Mutations of a helical minibinder against a Bacillales JAB domain-containing protein

A helical tryptophan was the most distinctive residue of the site studied on the JAB domain-containing protein from Bacillales. It shared this surface with a phenylalanine on a strand and with loops bearing a leucine, an arginine and several glutamates. All structures and binding changes described here were computed, not measured in the laboratory.

Target sequence: MVFLLPNEKRFVIRRDPLDKMLQYKQLNRYDKEAGGILIGRILLENGNFIVDDVSEPMKQDIRTRITFKRAPNGHQEYFDQKWAESQGRCFYLGEWHTHPEPVPNPSPVDILGWKRIMSLEHEVETLFFIIIGQRQINVWFGNPINKEIKQIHIKGEISDGKEKS

Starting 83-residue minibinder: MSEREEYEEKLKKLDEIAKEKYEIGKKYPSISSSRLDRILAIIEWVEEHLEAGDATAQTLKVLIKLLKANIRIMERKIKKARQ

Folding the sequences together gives this model.
């Protein structure tokens, strides 16, 4: 999936991390919220963002039907493994979680949590926040410097994958 | 307790936590690498582009910005530890 930022840069979610998140859709009434971190690349030549991987819910995370709060230890260890595999060149790009509604919107709690994350010390000027709804995936970006949060949208249709003459 | 009441109670608790964290900044877990290890990795990254002959001004600007950000974070941590 490809999203367009206001400055013409792109946020790309690769298939594998996308599929990992989609398996946690809250399709049943008692399904718990899931979530994790976004791990990926910042392309040096154009500044585009690529999500290469995500972490998944872990035993120590707080999960209810309406709440996901990740514990630090397991997700940090997952990031450390990916960091080593990339020779120190991957980035923490933000957070993802699920919602039980078809078209997801952040709650007041989500917004406060995102602003809280952005108030921590970050080496990057942009973080991304993904909410997986039952039918739709919505993405926001945030600027840790000014705490601004803005929704970004899919850049048109991805190239037609069907044969054409 | 009904599912709705449980939801509302959880939201209230999370709002209280977020308000506290907004005031105390460091209680929420961050995801990061060692700042020194990142600095060293960025230097290696620069060296690889220079060796390959594909270092552009844009590439170097991005890497230098990241280097400075990590150094500034380290400086703030050192200053706080002295206080």
């Amino acid at each position: 999936m490809v999203f367009l930022l206001p400055n013409e840069k792109r946020f790309v979610i690769r298939r594998d991390p996308l599929d990992k998140m989609l398996q946690y859709k809250q399709l049943n009434r008692y399904d718990k919220e899931a979530g994790g971190i976004l791990i990926g690349r910042i392309l040096l030549e154009n500044g585009n963002f690529i999500v290469d991987d995500v972490s998944e819910p872990m035993k120590q995370d707080i999960r209810t039907r309406i709440t996901f709060k990740r514990a630090p230890n397991g997700h940090q260890e997952y990031f450390d493994q990916k960091w080593a595999e990339s020779q120190g060149r991957c980035f923490y790009l933000g957070e993802w979680h699920t919602h039980p509604e078809p078209v997801p919107n952040p709650s007041p709690v989500d917004i406060l949590g995102w602003k809280r994350i952005m108030s921590l010390e970050h080496e990057v000027e942009t973080l991304f926040f993904i909410i997986i709804g039952q039918r739709q995936i919505n993405v926001w970006f945030g600027n840790p410097i000014n705490k601004e949060i803005k929704q970004i949208h899919i850049k048109g249709e991805i190239s037609d994958g069907k044969e054409k003459s | 307790m009904s599912e709705r009441e449980e939801y509302e109670e959880k939201l209230k608790k999370l709002d209280e936590i977020a308000k506290e964290k907004y005031e105390i900044g460091k209680k929420y877990p961050s995801i990061s690498s060692s700042r020194l290890d990142r600095i060293l990795a960025i230097i290696e990254w620069v060296e690889e582009h220079l060796e390959a002959g594909d270092a552009t001004a844009q590439t170097l600007k991005v890497l230098i910005k990241l280097l400075k950000a990590n150094i500034r974070i380290m400086e703030r941590k050192i200053k706080k530890a002295r206080q």

The binder met the target mainly through helices 2 and 3, covering the target's L44, W83 and F91 and pairing charged side chains with its R89, E121, E123 and E125. Each mutant was built from the running best, initially the starting design, and every mutation refers to the binder.

K10T replaced a helix 1 lysine that had no consistent contact with the target. It greatly weakened predicted affinity and was dropped. The threonine also stayed clear of the target, but the pose shifted and binder S33 lost its hydrogen bond to target W83. Local contacts did not explain so large an effect.

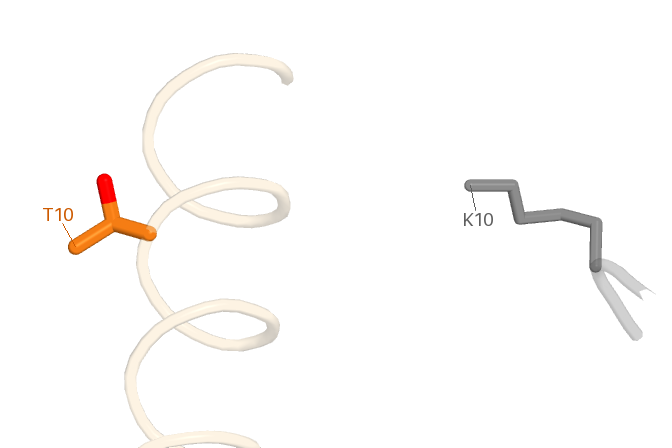
K10T, with the earlier binder overlaid on the new pose and no target residue near enough to draw; close-ups show old side chains in gray, new ones in orange and target residues in blue. The close-ups each come from a single predicted structure, whose polar contacts are dashed; the text counts only contacts that most of the models share.

D37W changed a helix 2 aspartate that lay against target W83. In silico it raised affinity, and this mutant became the running best. The new tryptophan also rested on W83, plausibly giving that ring a broader, less polar partner. The pose moved as well: binder P29 and I31 shed some loop contacts, and binder K65 approached the like-charged target K9.

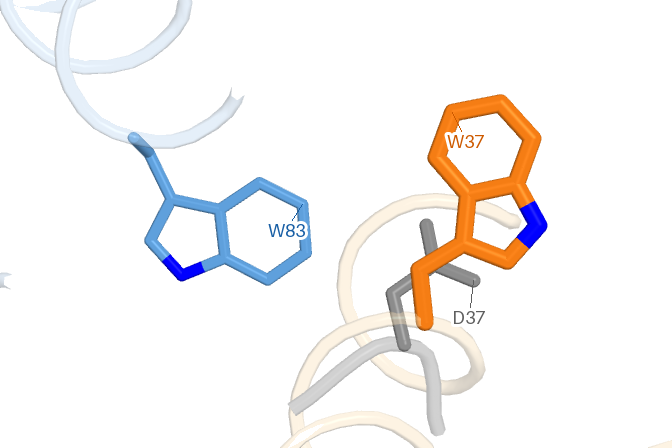
D37W beside target W83.

K77Y exchanged a helix 3 lysine that formed a salt bridge with target E121. Modelled target engagement was sharply reduced relative to the running best, and the lysine was kept. The mutant could not be placed reliably on the target. A bulky, neutral ring was presumably a poor substitute for a positive charge beside the acidic loop.

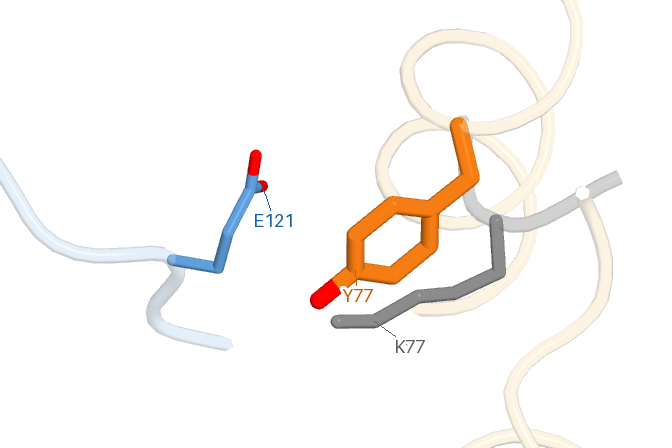
K77Y with target E121.

E48Y+H49D+K65S altered a helix 2 glutamate paired with target R89, the adjacent histidine on target L44, and a helix 3 lysine paired with target E125 near target K9. Predicted affinity was much weaker, and the set was discarded. No credible binding geometry emerged. Removing salt bridges and putting a carboxylate beside a leucine could both have hurt, but the effects were not separable.

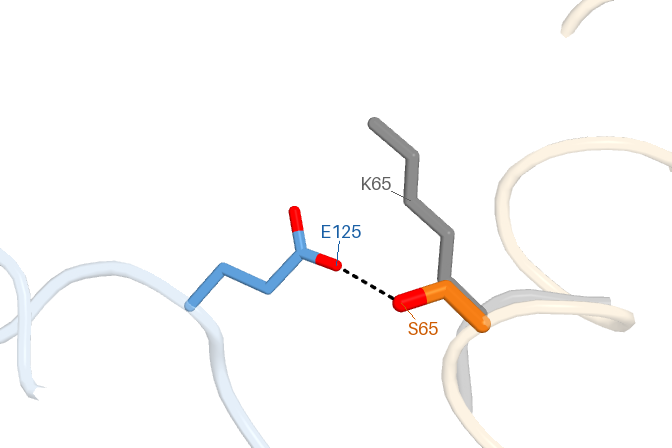
K65S with target E125.

W45R replaced the helix 2 tryptophan that spanned target L44, R89 and F91. In silico it lowered affinity severely and was rejected. The complex was too uncertain for contacts to be assigned. Arginine probably covered the hydrophobic patch poorly while bringing a positive charge toward target R89.

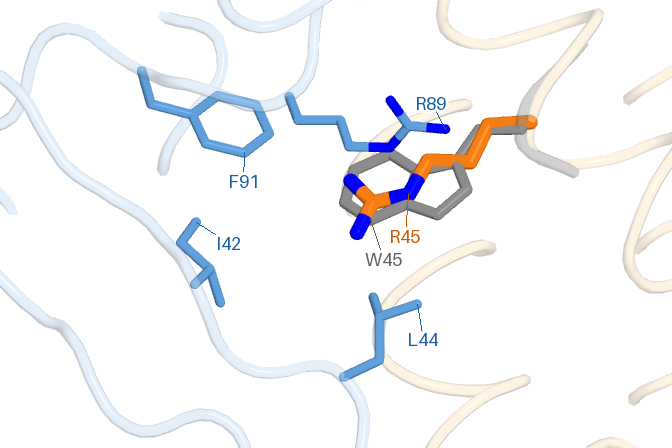
W45R among target I42, L44, R89 and F91.

E48L+Q58M+N70F changed the binder's partner for target R89, a helix 3 glutamine that grazed the target loop from L44 to G47, and a helix 3 asparagine hydrogen-bonded to target E123. Computed engagement fell far below the running best, which stood. No dependable pose remained. The nonpolar replacements could supply neither the salt bridge nor the hydrogen bond, a likely cost, though none could be blamed individually.

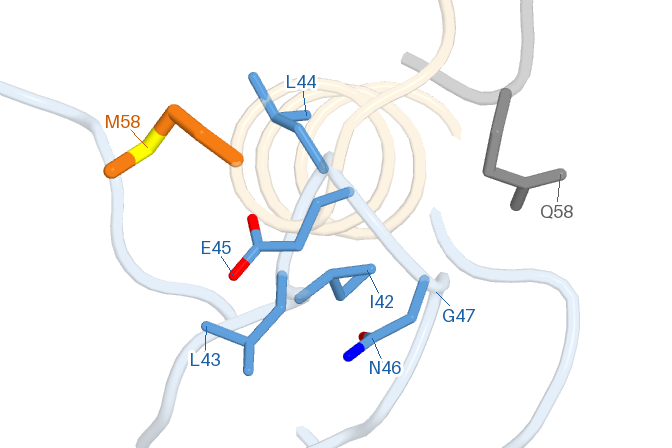
Q58M, overlaid on the earlier design's pose, along target residues I42 to G47.

A41M enlarged a helix 2 alanine that sat against target W83. It weakened predicted affinity, so alanine was retained. Methionine still touched W83, but binder R38 no longer packed against target E123. The longer side chain may have crowded a spot where the helix ran close to the target.

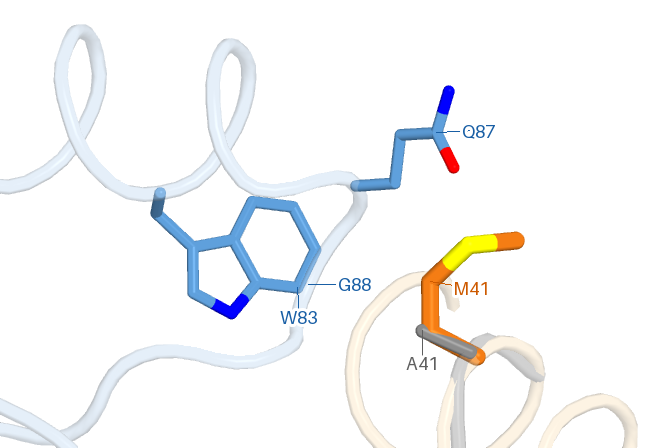
A41M near target W83, Q87 and G88.

W45Y put a smaller aromatic residue in place of the tryptophan covering target L44, R89 and F91. In silico it lowered affinity and was not kept. Tyrosine held L44 and R89 but not F91, which binder I42 now touched, and binder W37 came away from target W83. The larger indole apparently bridged this patch better than either tyrosine or arginine.

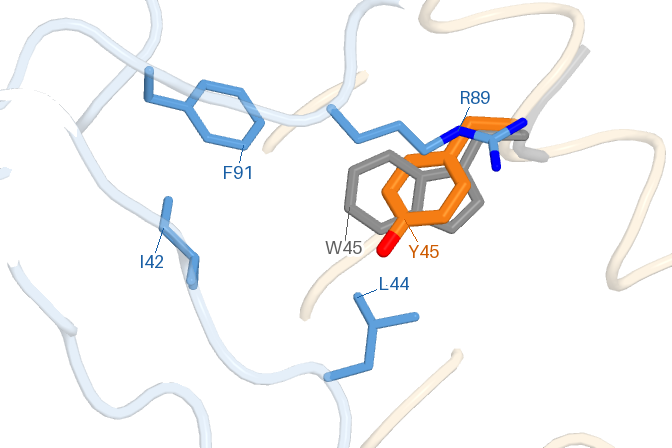
W45Y among target I42, L44, R89 and F91.

T59Q lengthened a helix 3 threonine in contact with target L44. Modelled engagement was comparable to the running best, which was left unchanged. Glutamine lay against the same leucine, suggesting that either side chain could provide this contact and that the extra length added little.

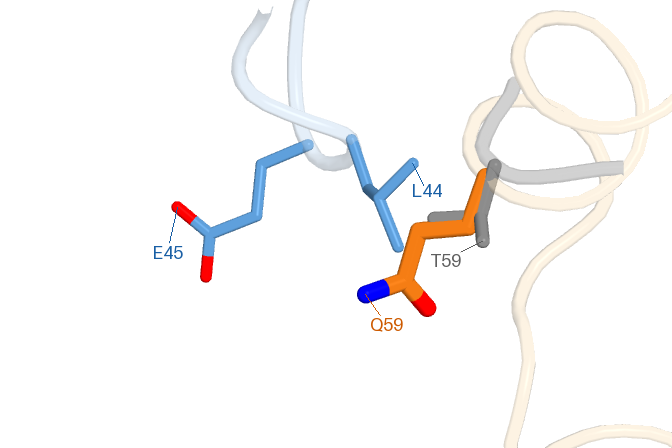
T59Q beside target L44 and E45.

A41I+E48D+Q58V altered the alanine on target W83, the glutamate paired with target R89 and the glutamine skirting the target's L44 loop. The combination greatly weakened predicted affinity and was abandoned. Its placement on the target was unresolved. Branched bulk at binder position 41 and a shorter reach toward R89 were possible causes, neither tested alone.

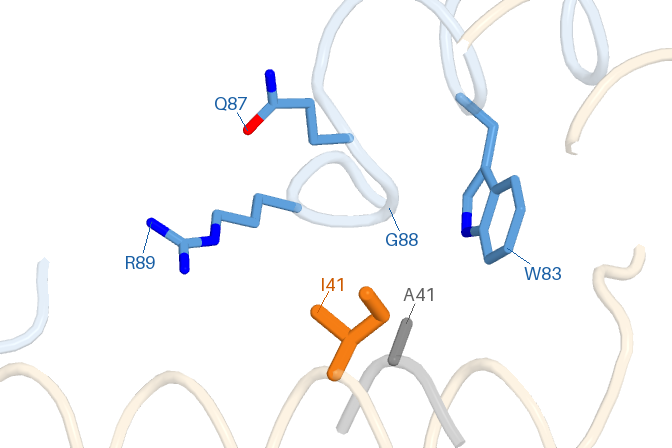
A41I near target W83, Q87, G88 and R89.

E44Q+W45Y+I78L changed the tryptophan over target L44, R89 and F91, along with residues in helices 2 and 3 that had no lasting target contact. In silico, affinity dropped steeply, and nothing was carried forward. No trustworthy pose was obtained. W45Y alone had cost less, so the accompanying mutations seemed to add to the damage, for reasons the contacts did not reveal.

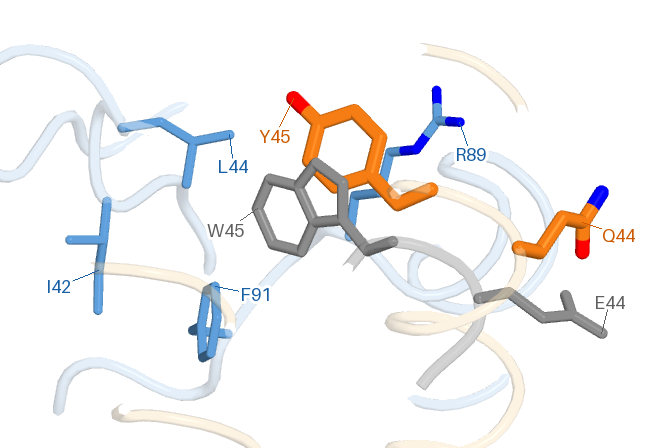
W45Y and E44Q with target I42, L44, R89 and F91.

I73Y replaced a helix 3 isoleucine resting on target E121. Computed engagement was reduced relative to the running best, and isoleucine stayed. Tyrosine reached across target E121, H122 and E123, while binder R35 gained a salt bridge to E123 and binder I42 met target F91. However, binder R38 traded F91 for target F79 and lost its hydrogen bonds to the backbone of target G88 and C90. That rearrangement may have outweighed the added contacts.

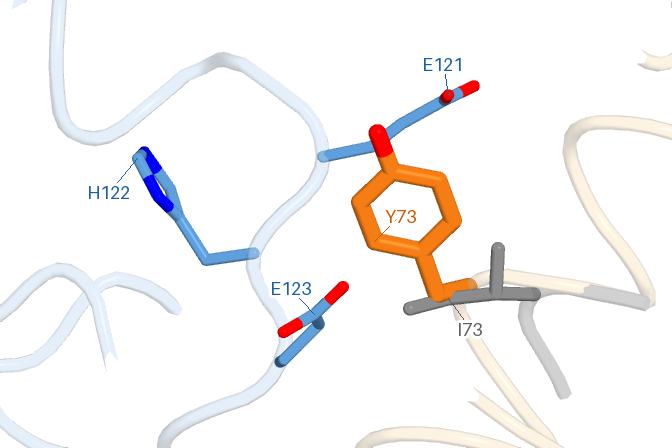
I73Y along target E121, H122 and E123.

R38M substituted that helix 2 arginine, which lay against target W83 and F91, bonded to the backbone of G88 and C90, and formed a salt bridge with E123. Predicted affinity was far weaker, and the mutant was rejected. It had no well-defined bound position. Methionine could mimic the arginine's aliphatic stem but not its charged, hydrogen-bonding tip, which was probably central to the fit.

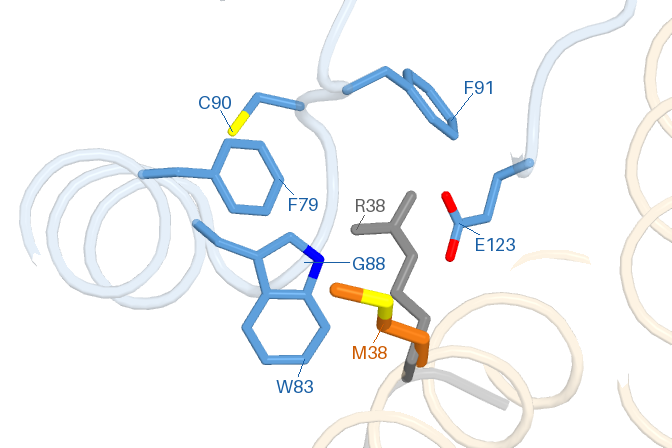
R38M amid target F79, W83, G88, C90, F91 and E123.

A41T introduced a branched, polar side chain at the alanine facing target W83. In silico it lowered affinity sharply and was discarded. Threonine touched target G88 instead of W83, and binder R38 again lost its packing against target E123. Taken with the methionine and isoleucine mutants, this suggested little room here, perhaps least for branching close to the backbone.

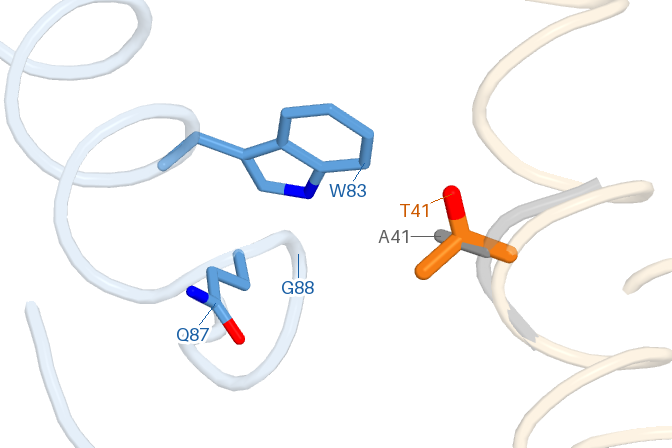
A41T near target W83, Q87 and G88.

R76S shortened a helix 3 arginine that made a salt bridge with target E121. Modelled engagement improved, and the design carrying D37W+R76S became the running best. Serine hydrogen-bonded to the same glutamate, and binder I73 gained contact with target H122. The smaller residue may have let the helix settle against the loop while binder K77 still supplied a countercharge.

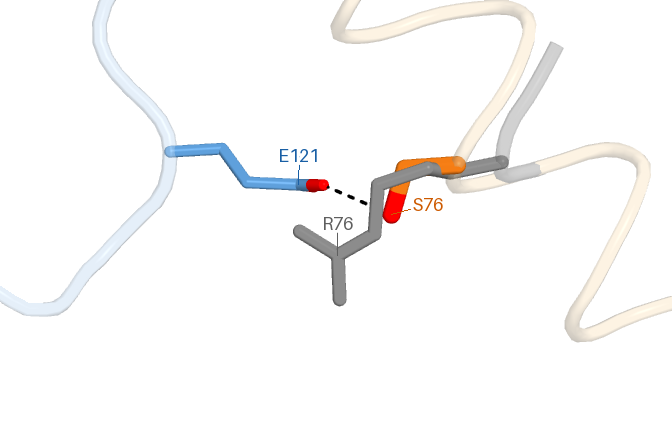
R76S with target E121.

S34R+W37D+D54N returned the tryptophan on target W83 to aspartate and changed a helix 2 serine and a loop aspartate, neither in regular contact with the target. The set improved predicted affinity and became the running best, with R76S retained. Binder R34 lay along target Q76 and formed a salt bridge with target D80. Binder D37 still touched W83, binder A41 gained target G88, and binder N54 remained outside the interface. The new charge pair was the most plausible source of the gain, although no mutant isolated it.

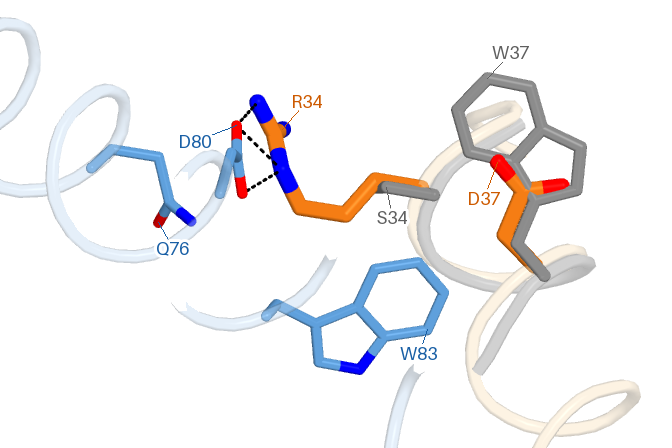
S34R and W37D with target Q76, D80 and W83.

D37N+K65G+A69I changed the aspartate on target W83, the lysine bridged to target E125 near target K9, and a helix 3 alanine on target E123. In silico, affinity fell greatly, and the set was dropped. Asparagine kept the W83 contact and isoleucine reached both E123 and E125, but glycine made no stable contact, and binder K77 lost its bridge to target E121. Lost charge pairs and a helix loosened by glycine may both have contributed.

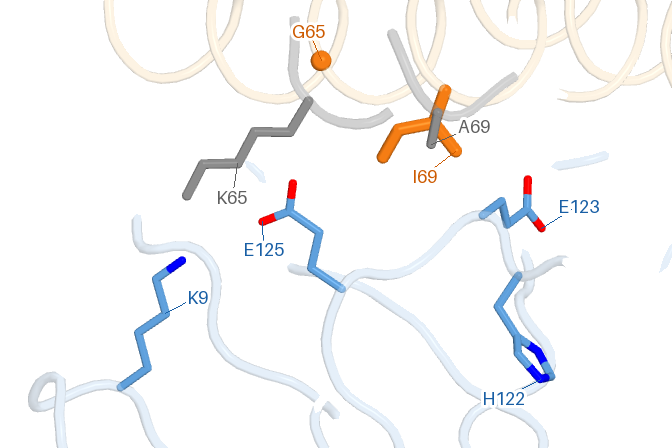
A69I and K65G with target K9, H122, E123 and E125.

N70F, this time alone, replaced the asparagine that touched and hydrogen-bonded to target E123. Computed engagement was far below the running best, and asparagine was kept. As in the earlier combination containing N70F, no reliable complex was found. A large ring unable to donate a hydrogen bond probably suited the carboxylate poorly.

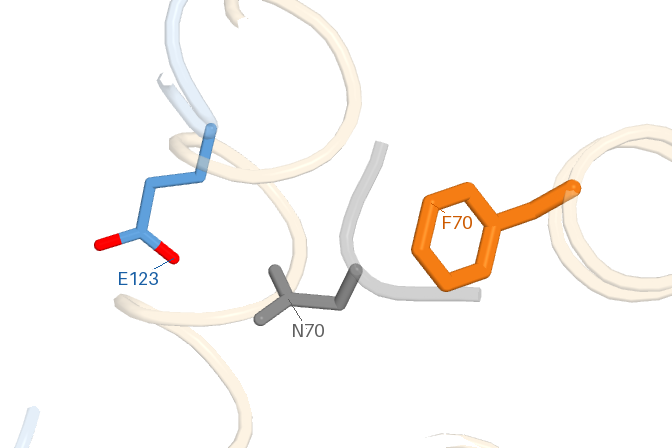
N70F, overlaid on the earlier design's pose, beside target E123.

The best design overall carried S34R+D54N+R76S, with position 37 back at its original aspartate. Its interface was modelled with confidence, and its predicted binding was far better than that of the starting design.

Final sequence: MSEREEYEEKLKKLDEIAKEKYEIGKKYPSISSRRLDRILAIIEWVEEHLEAGNATAQTLKVLIKLLKANIRIMESKIKKARQ

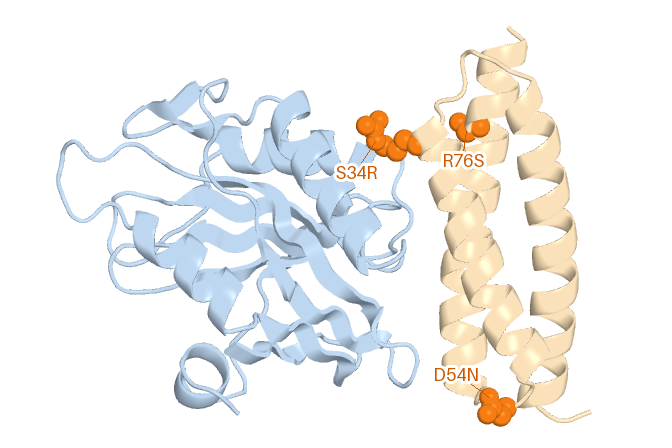
The whole final complex, with the target in pale blue, the binder in pale orange and side chains that differ from the start as orange spheres.

The predictions favored a binder anchored through helix 2, with arginine at 38 to engage target E123 and the backbone of target G88 and C90, and tryptophan at 45 to cover target L44, R89 and F91. Between them, position 41 fared best as a small alanine against target W83, whereas 37 accommodated tryptophan or aspartate in different backgrounds. Arginine at 34 and glutamate at 48 complemented target D80 and R89, though neither was tested singly.

On helix 3, the favored design placed V62, L63 and L66 over the target's L44 and F91 patch, and position 59 accepted threonine or glutamine. Along the target's acidic loop, the predictions preferred asparagine at 70, isoleucine over tyrosine at 73, serine over arginine at 76, and lysine at 77, with less direct support for lysine at 65. They argued against enlarging position 41, shrinking or charging the aromatic residue at 45, and replacing the polar groups at 38, 70 or 77 with hydrophobic or aromatic side chains.